The target is an ImmA/IrrE family metallo-endopeptidase from Microbacteriaceae, possibly a single domain of it: MLELLRLASERGVTVHACHLPGDMLGCYEPGAERIWFDLRLTPHERRSVIAHELGHHHYGHRESTPRNERLANRYAARLLIDPEEYAQAERLYSEAEAIADELRVTVKIIESYRTLCLGPESMLRSA

The starting binder is an antibody Fv, with each chain numbered sequentially: VH: EVQLVESGGGVVQPGRSLRLSCAASEFTFSDYYMHWVRQAPGKGLEWVALISYSGGIKYYADSVKGRFTISRDNSKNTLYLQMNSLRAEDTAVYYCARDYFFGSPRPDDGLVWGQGTTVTVSS VL: EIVMTQSPAFMSATPGDKVNISCKASQDLIGAINWYQQKPGEAAIFIIQEGLPRSPGISPRFSGSGYGTDFTLTINNIESEDAAYYFCLQAYYWLITFGGGTKVEIK

Computed backbone of the complex, before any changes:
């Protein structure tokens, strides 16, 4: 958590907590360079949301298209998932939920890693 | 400045072996994933192998699987490619390339390349 | 496997021209594609990734565009120092693949 806040600060991005409307977990405010996350988030959710919004900053996104969301999800997965720790966890568990608990991220981050970083071939499963 | 210097290339007969080395300096070698990439004369680039920062994960192109072995010695800042059962089609310039490290804020900054070492496999 | 098809293989340009290099992927990448410049006898250098601000030191004359399977590197107001081989690269998955390259010459 502190490491993500340091990264944001180095990039000129401020991070704020508030009650977001509806089921919104976080958002990125382009131009103002601000990240907002919902006060109700767990620590794993907070890390995952902040990493996702940093992805929007990284790519300079100004709107939430399906493509832009996938790019931000991939960015977050690459930022939060150590590939060697993932490979270790995958030897113990097959379910994304169990791996997410082990690696202290959300299931969404594990799913993003599998589909957006590993791809259709299981390239990192050979050891 | 980041430096990658390949060595160990040469002219060999088919069926023989060579070991390539890539000496790394001016960065923390043990933090980075590393690749071998080759370019046959007059052809495009072809990915050959990757190795994780600890060496715990290795992956190979189908064209070299079973014949080539990637390895690293983080205490010597050196990447290796052991090439066995060499074939004429393995003739190429071989490059080592540095990929990203875990937790990098710029995972898409691209590869950093060496100058290459030439391998010629001919009768 | 993702196949990257790059065109043209060769082009000749005059200083001041606008040049486009095409790269097509065999399947939808959804993500960024990388462009590299390689001058004879030198290591390849990263130019630009589609969808990102240019790296410091890269001329604003270079830009990347494209979606899904079709990507373009554009060089505006081409200069004599831009003569090089240009490659596209997909690094979306760990198994990276390359386009065949485009040799650009300046008259």
């Amino acid at each position: 958590m502190l490491e993500l806040l340091r990264l944001a600060s180095e990039r000129g991005v401020t991070v704020h907590a508030c009650h977001l409307p509806g089921d919104m977990l976080g958002c990125y405010e382009p131009g103002a360079e601000r990240i907002w996350f919902d006060l109700r988030l767990t620590p794993h959710e907070r890390r995952s949301v902040i990493a996702h919004e940093l992805g929007h900053h990284h790519y300079g996104h100004r709107e939430s298209t399906p493509r832009n969301e996938r790019l931000a999800n991939r960015y977050a997965a690459r930022l939060l998932i150590d590939p060697e720790e993932y490979a270790q966890a995958e030897r113990l568990y097959s379910e994304a939920e169990a791996i997410a608990d082990e690696l202290r991220v959300t299931v969404k981050i594990i799913e993003s890693y599998r589909t957006l970083c590993l791809g259709p071939e299981s390239m990192l499963r050979s050891a | 400045e980041v430096q990658l210097v390949e060595s160990g290339g040469g002219v060999v007969q088919p069926g023989r072996s060579l070991r390539l080395s890539c000496a790394a300096s001016e960065f923390t070698f043990s933090d980075y994933y590393m690749h071998w990439v080759r370019q046959a004369p007059g052809k495009g680039l072809e990915w050959v192998a990757l190795i994780s920062y600890s060496g715990g994960i290795k992956y190979y192109a189908d064209s070299v699987k079973g014949r080539f072995t990637i390895s690293r010695d983080n205490s010597k800042n050196t990447l290796y490619l052991q090439m066995n059962s060499l074939r004429a089609e393995d003739t190429a310039v071989y490059y080592c390339a540095r990929d990203y490290f875990f937790g990098s804020p710029r995972p898409d900054d691209g590869l950093v390349w060496g100058q290459g070492t030439t391998v010629t496999v001919s009768s | 496997e993702i196949v990257m098809t790059q065109s043209p293989a060769f082009m000749s340009a005059t200083p001041g021209d606008k040049v486009n290099i095409s790269c097509k992927a065999s399947q939808d990448l959804i993500g960024a594609i990388n462009w590299y410049q390689q001058k004879p006898g030198e290591a390849a250098i990263f130019i630009i990734q589609e969808g990102l601000p240019r790296s410091p030191g890269i001329s604003p004359r270079f830009s990347g565009s494209g979606y899904g399977t079709d990507f373009t590197l554009t060089i505006n107001n081409i200069e004599s120092e831009d003569a090089a081989y240009y490659f596209c690269l997909q690094a979306y998955y760990w198994l990276i693949t390359f386009g065949g390259g485009t040799k650009v010459e300046i008259k």

The site is largely helical. On the target, Arg67, Arg70, Arg74 and Arg78 form a basic stretch, with His58 and Tyr59 nearby, while acidic Asp82 and Glu84 flank Pro83. Every structure and outcome here is a computed prediction, and none comes from an assay. Each candidate is compared with the template, the best design so far. Binder residues are marked VH or VL, and unmarked residues belong to the target.

Problem: VL Ile30 packs against Arg70, VL Pro53 grazes His58, and VL Tyr92 lies against Arg74 and Leu116, its backbone hydrogen-bonding to Arg74. What do VL Ile30Leu, Pro53Thr and Tyr92Ile do together?

Solution: Computed binding goes down, and the template stays. No reliable pose emerges, so the loss cannot be traced to any one mutation.

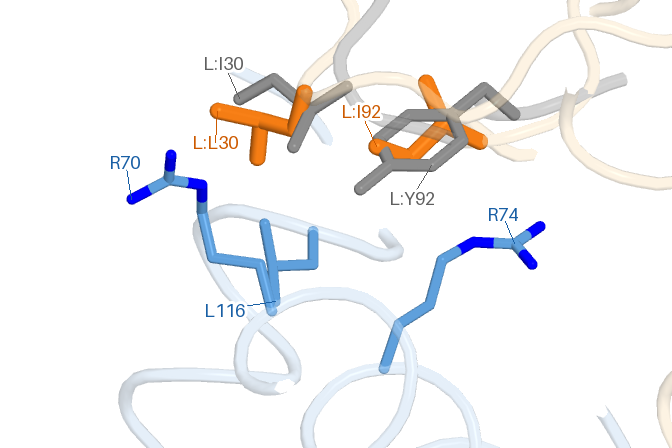
VL Tyr92Ile and Ile30Leu are shown with Arg70, Arg74 and Leu116, with old side chains gray, new ones orange and target residues blue. Only one of the repeated predictions is pictured each time, with dashes for its possible hydrogen bonds; a bond that most other predictions lack is treated as absent in the text.

Problem: VH Tyr33 rests on Pro83, and VH Gly55 lies at the edge of Glu84. How does a candidate with VH Tyr33Lys and Gly55Asp fare?

Solution: The pair is predicted to destabilize the complex greatly and is dropped. The pose is uncertain, but lysine may cover proline less well than a ring does, and the aspartate may repel Glu84.

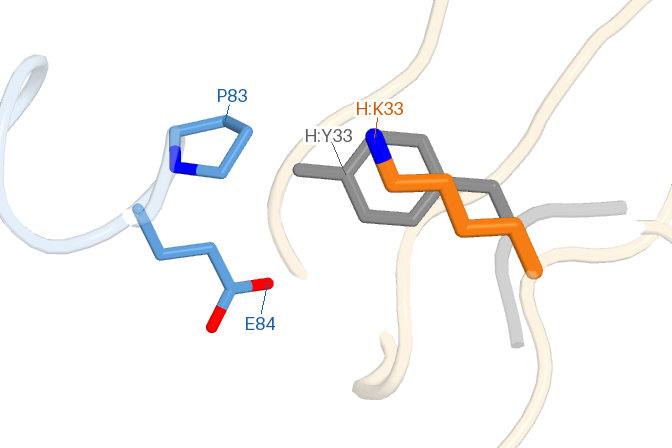
VH Tyr33Lys is laid onto the template's pose beside Pro83 and Glu84.

Problem: VH Ser52 hydrogen-bonds to Glu84, VH Tyr100 packs on Arg78, and VH Phe102 covers Leu80, Ile81 and Asp82. What follows from VH Ser52Gly, Tyr100Phe and Phe102Tyr?

Solution: These mutations are expected to hurt and are not kept. The new contacts cannot be assigned with confidence. Glycine has no hydroxyl to offer Glu84, a plausible cost, though either aromatic swap could contribute.

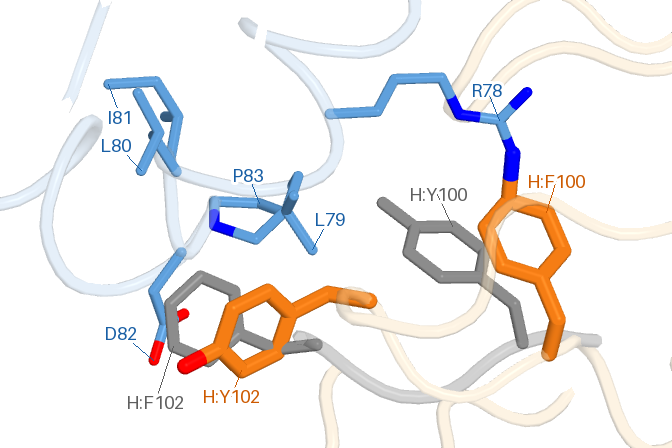
VH Phe102Tyr and Tyr100Phe appear with the target stretch from Arg78 to Pro83.

Problem: VH Ser52 bonds to Glu84, and VH Ile57 packs on Pro83 and Glu84. VH Asp108 hydrogen-bonds to Tyr59 and forms salt bridges with Arg74 and Arg78. What if VH Ser52Gly, Ile57Val and Asp108Ser are combined?

Solution: Computed binding goes down sharply, leaving the template in place. There is no dependable pose. All three side chains shrink, and losing both a hydroxyl near Glu84 and a charge near the arginines may weaken two regions at once.

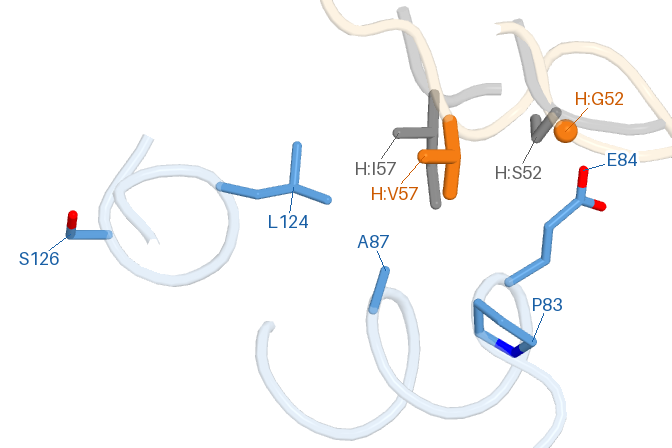
VH Ile57Val and Ser52Gly are shown with Pro83, Glu84 and Ala87.

Problem: VH Phe102 contacts Leu80 through Asp82, VL Leu52 sits against His58 and Tyr59, and VL Tyr93 lies on Gly119 and Pro120. What is the effect of VH Phe102Trp with VL Leu52Thr and Tyr93His?

Solution: The set is expected to hurt badly and is discarded. Its placement is unresolved. Tryptophan may be too bulky, or the smaller, more polar VL residues may pack less well.

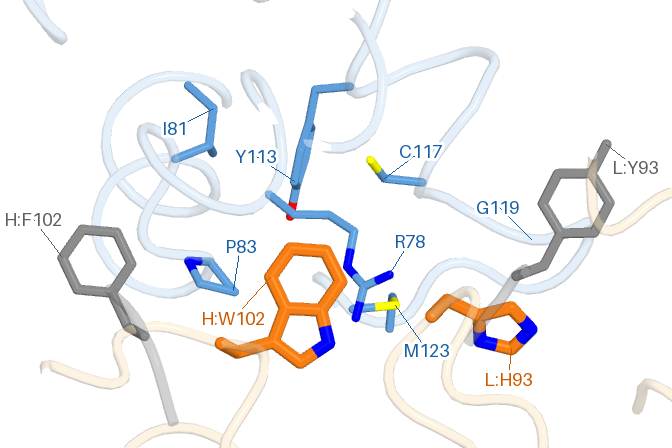
VH Phe102Trp and VL Tyr93His are drawn with Ile81, Pro83, Cys117 and Gly119.

Problem: VH Gly103 just reaches Arg78 and Leu79. VH Pro107 packs on Tyr75 and Arg78, with a backbone hydrogen bond to the latter. What happens with VH Gly103Phe and Pro107Arg?

Solution: The template holds, as the pair is predicted to destabilize the complex. With no trustworthy pose, one possible reason is that arginine replaces a rigid loop residue and brings positive charge close to Arg78.

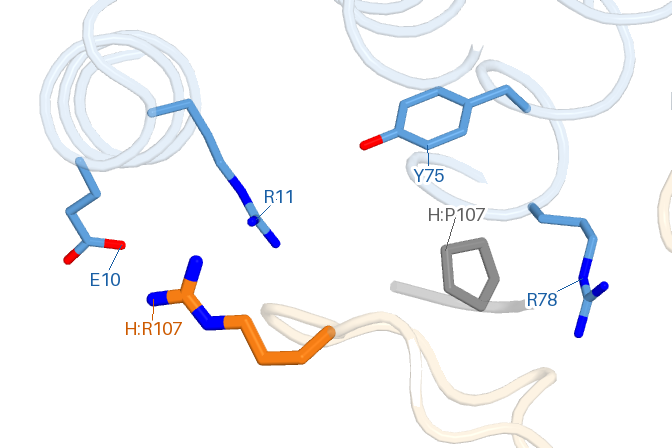
VH Pro107Arg is laid onto the template's pose near Arg11, Tyr75 and Arg78.

Problem: VH Ser52 hydrogen-bonds to Glu84, which VH Gly56 only brushes. How do VH Ser52Arg and Gly56His affect the complex?

Solution: Computed binding goes down by a wide margin, so neither is retained. No pose is well supported. Arginine complements glutamate in charge, but two large side chains may not fit where serine and glycine sat.

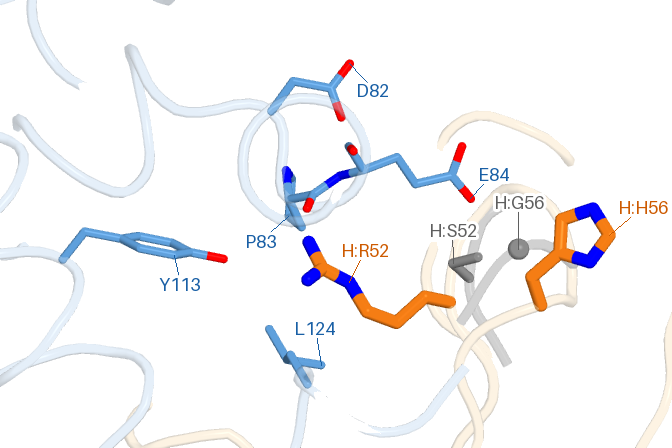
VH Ser52Arg and Gly56His are laid onto the template's pose around Asp82, Pro83 and Glu84.

Problem: VH Ser54 hydrogen-bonds to Glu84 through both side chain and backbone. VH Tyr100 contacts Arg78, and VL Pro53 skims His58. What comes of VH Ser54Asn and Tyr100Phe with VL Pro53Asn?

Solution: This candidate is expected to hurt binding and is set aside. Its contacts are uncertain. Asparagine may miss the geometry that serine offers Glu84, but the other mutations cannot be cleared.

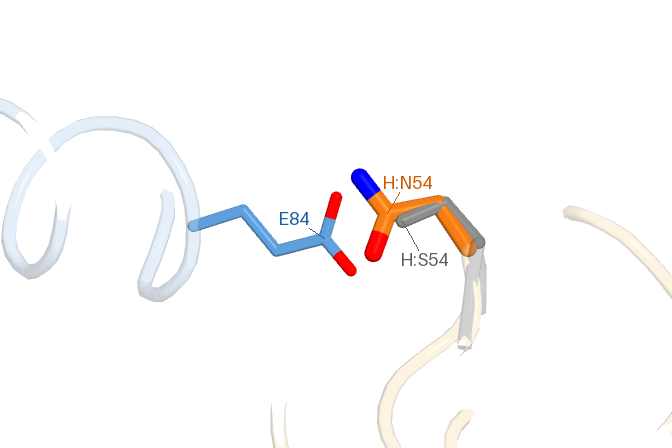
VH Ser54Asn is laid onto the template's pose next to Glu84.

Problem: VH Tyr53 hydrogen-bonds to Asp82 and packs against Asp82 and Glu84. What does VH Tyr53Lys do alone?

Solution: It is predicted to stabilize the complex, and this candidate becomes the template. The lysine forms a salt bridge with Asp82, suggesting that a flexible positive side chain suits this acidic patch.

The pose also shifts. VH Tyr33 gains a hydrogen bond to Asp82, VL Ile30 reaches Leu71, and VL Tyr93 reaches Cys117. Lost are the backbone bond from VH Ser54 to Glu84 and the packing of VH Ile57 on Pro83 and VH Pro105 on Leu7. The gain may therefore reflect more than the salt bridge.

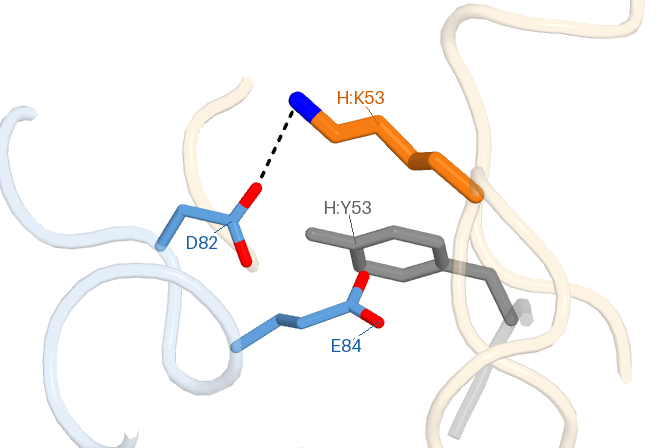
VH Tyr53Lys is shown with Asp82 and Glu84.

Problem: VH Tyr33 now hydrogen-bonds to Asp82 and packs on Asp82 and Pro83. What is the result of VH Tyr33Phe?

Solution: Computed binding goes down, so tyrosine stays. Phenylalanine still rests on Pro83 but loses Asp82, while VL Trp94 trades Pro83 for Met123. Since only a hydroxyl is removed, its hydrogen bond is probably what matters.

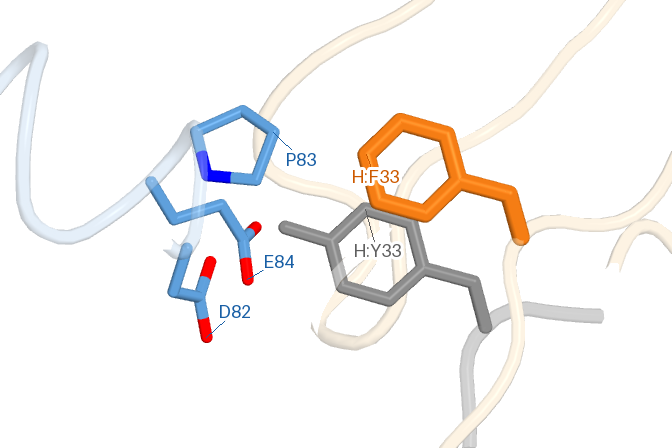
VH Tyr33Phe is shown with Asp82, Pro83 and Glu84.

Problem: VH Ile57 packs on Glu84, and VL Tyr92 now makes only glancing contact with Arg74 and Cys117. How do VH Ile57Leu and VL Tyr92Gln fare?

Solution: Together they are expected to help, and both enter the template. The leucine covers Pro83 as well as Glu84, the glutamine's backbone hydrogen-bonds to Arg74, and VH Tyr59 gains a bond to the backbone of Leu124. Leucine's branching may fit better, or glutamine may let its loop settle. Neither is tested alone.

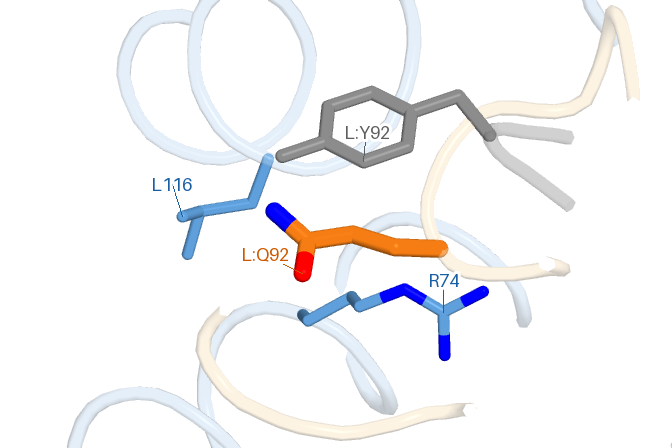
VL Tyr92Gln appears with Arg74 and Leu116, with the old binder laid onto the new pose.

Problem: VH Gly56 now hydrogen-bonds to Glu84 through its backbone. What does VH Gly56Ser change?

Solution: Computed binding is about level, and the template keeps glycine. Serine bonds to Glu84 through its side chain, VH Ser54 regains its backbone bond there, and VH Leu57 touches Ala87. These added contacts do not explain the flat result, though Glu84 may already have enough partners.

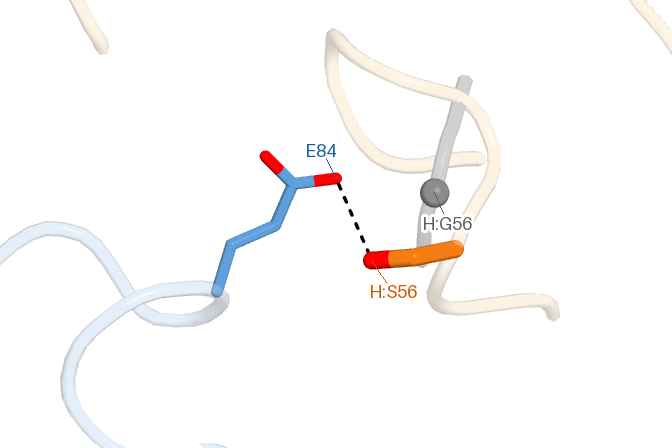
VH Gly56Ser is shown beside Glu84.

Problem: VH Ser54 hydrogen-bonds to Glu84, VH Gly103 grazes Leu79, and VL Leu95 packs on Met123. What do VH Ser54Asn and Gly103Thr do with VL Leu95Ile?

Solution: They are predicted to destabilize the complex and are not carried forward. The asparagine only brushes Glu84, the threonine finds no steady partner, and the isoleucine scarcely reaches Met123. VH Tyr59 also loses its bond to Leu124. The cost probably comes from several loosened contacts.

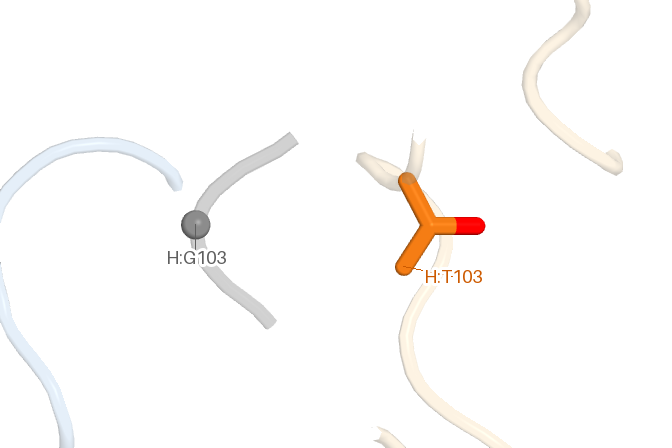
VH Gly103Thr is shown with the old binder laid onto the new pose and no target residue close enough to draw.

Problem: VH Ser104 makes marginal contact with Leu79. Does VH Ser104His alter the picture?

Solution: Computed binding is essentially unchanged, and the template stands. Histidine makes no lasting target contact, so this position probably contributes little with either residue.

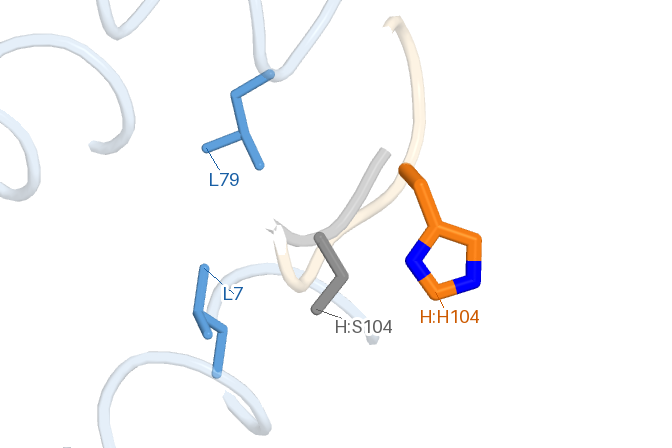
VH Ser104His is drawn with Leu7 and Leu79.

Problem: VH Ser52 bonds to Glu84, VH Tyr59 packs on Leu124 and bonds to its backbone, and VL Tyr93 covers Leu116, Cys117 and Gly119. What follows from VH Ser52Arg and Tyr59Gly with VL Tyr93Leu?

Solution: The combination is expected to hurt severely and is rejected. No convincing pose is found. Crowding near Glu84 and the removal of two aromatic surfaces are both plausible causes.

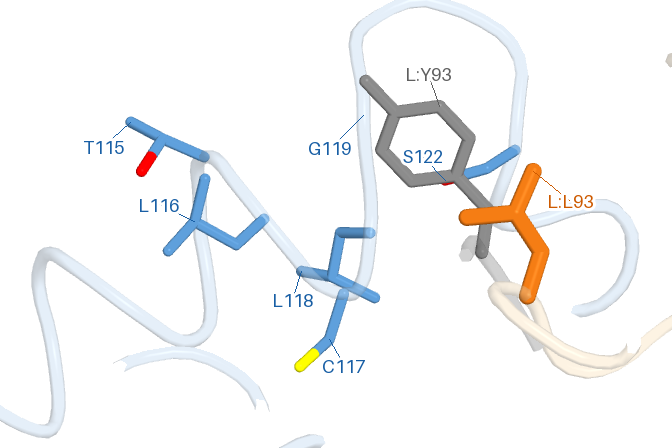
VL Tyr93Leu is shown with Leu116, Cys117 and Gly119.

Problem: VH Gly103 barely reaches Leu79. VL Ile30 packs on Arg70, Leu71, Arg74 and Leu116, with a backbone bond to Arg67. VL Trp94 packs on Pro83, Leu118 and Leu124 and shares a backbone-to-backbone bond with Cys117. What do VH Gly103Tyr with VL Ile30Leu and Trp94Leu produce?

Solution: Computed binding goes up, and all three join the template. VH Tyr103 packs on Leu80. VL Leu30 retains Arg70, Leu71 and Arg74, while VL Leu94 retains Pro83 and the Cys117 bond. Their other contacts go, as do those of VH Tyr59 with Leu124.

New packing on Leu80 may outweigh the losses, but no mutation is isolated. VH Gly103Phe and VL Ile30Leu each appeared in an earlier candidate predicted to bind less well, so companion mutations or the shifted pose probably matter.

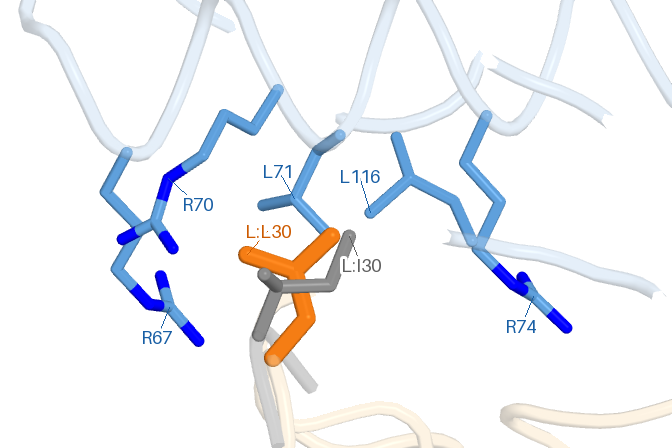
VL Ile30Leu is shown with Arg67, Arg70, Leu71, Arg74 and Leu116.

The best design carries VH Tyr53Lys, Ile57Leu and Gly103Tyr with VL Ile30Leu, Tyr92Gln and Trp94Leu. Its predicted binding is far better than the start's, and its interface is modelled with confidence: VH: EVQLVESGGGVVQPGRSLRLSCAASEFTFSDYYMHWVRQAPGKGLEWVALISKSGGLKYYADSVKGRFTISRDNSKNTLYLQMNSLRAEDTAVYYCARDYFFYSPRPDDGLVWGQGTTVTVSS VL: EIVMTQSPAFMSATPGDKVNISCKASQDLLGAINWYQQKPGEAAIFIIQEGLPRSPGISPRFSGSGYGTDFTLTINNIESEDAAYYFCLQAQYLLITFGGGTKVEIK

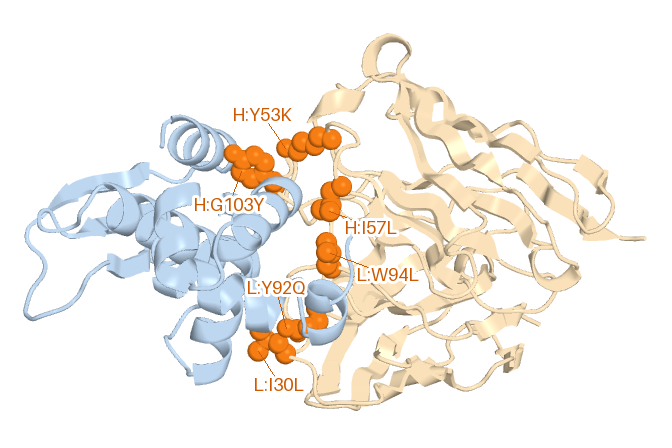
The whole final complex has the target in pale blue, the binder in pale orange and the side chains that differ from the start as orange spheres.

Around Asp82, Pro83 and Glu84, the predictions favor hydrogen-bond donors backed by nonpolar packing. VH Tyr33 supplies both a ring and a hydroxyl, VH Ser52 and Ser54 bond to Glu84, and VH Leu57, VH Phe102 and VL Leu94 cover Pro83. Lysine at VH 53 is the only mutation predicted to help on its own, although its salt bridge is not among the final contacts.

Along the basic stretch, the favored design places acidic VL Glu50 against Arg67, nonpolar VL Leu30 against Arg70, Leu71 and Arg74, and the backbones of VL Ala91 and Gln92 against Arg74. VL Leu52 packs on His58 and Tyr59, while the rings of VH Tyr103 and VL Tyr93 cover Leu80 and the Leu116 region, respectively.

The predictions argue most directly against removing the VH Tyr33 hydroxyl. They also disfavor glycine or arginine at VH 52, asparagine at VH 54, and replacing VH Phe102 or VL Tyr93, though that evidence comes only from combined mutations.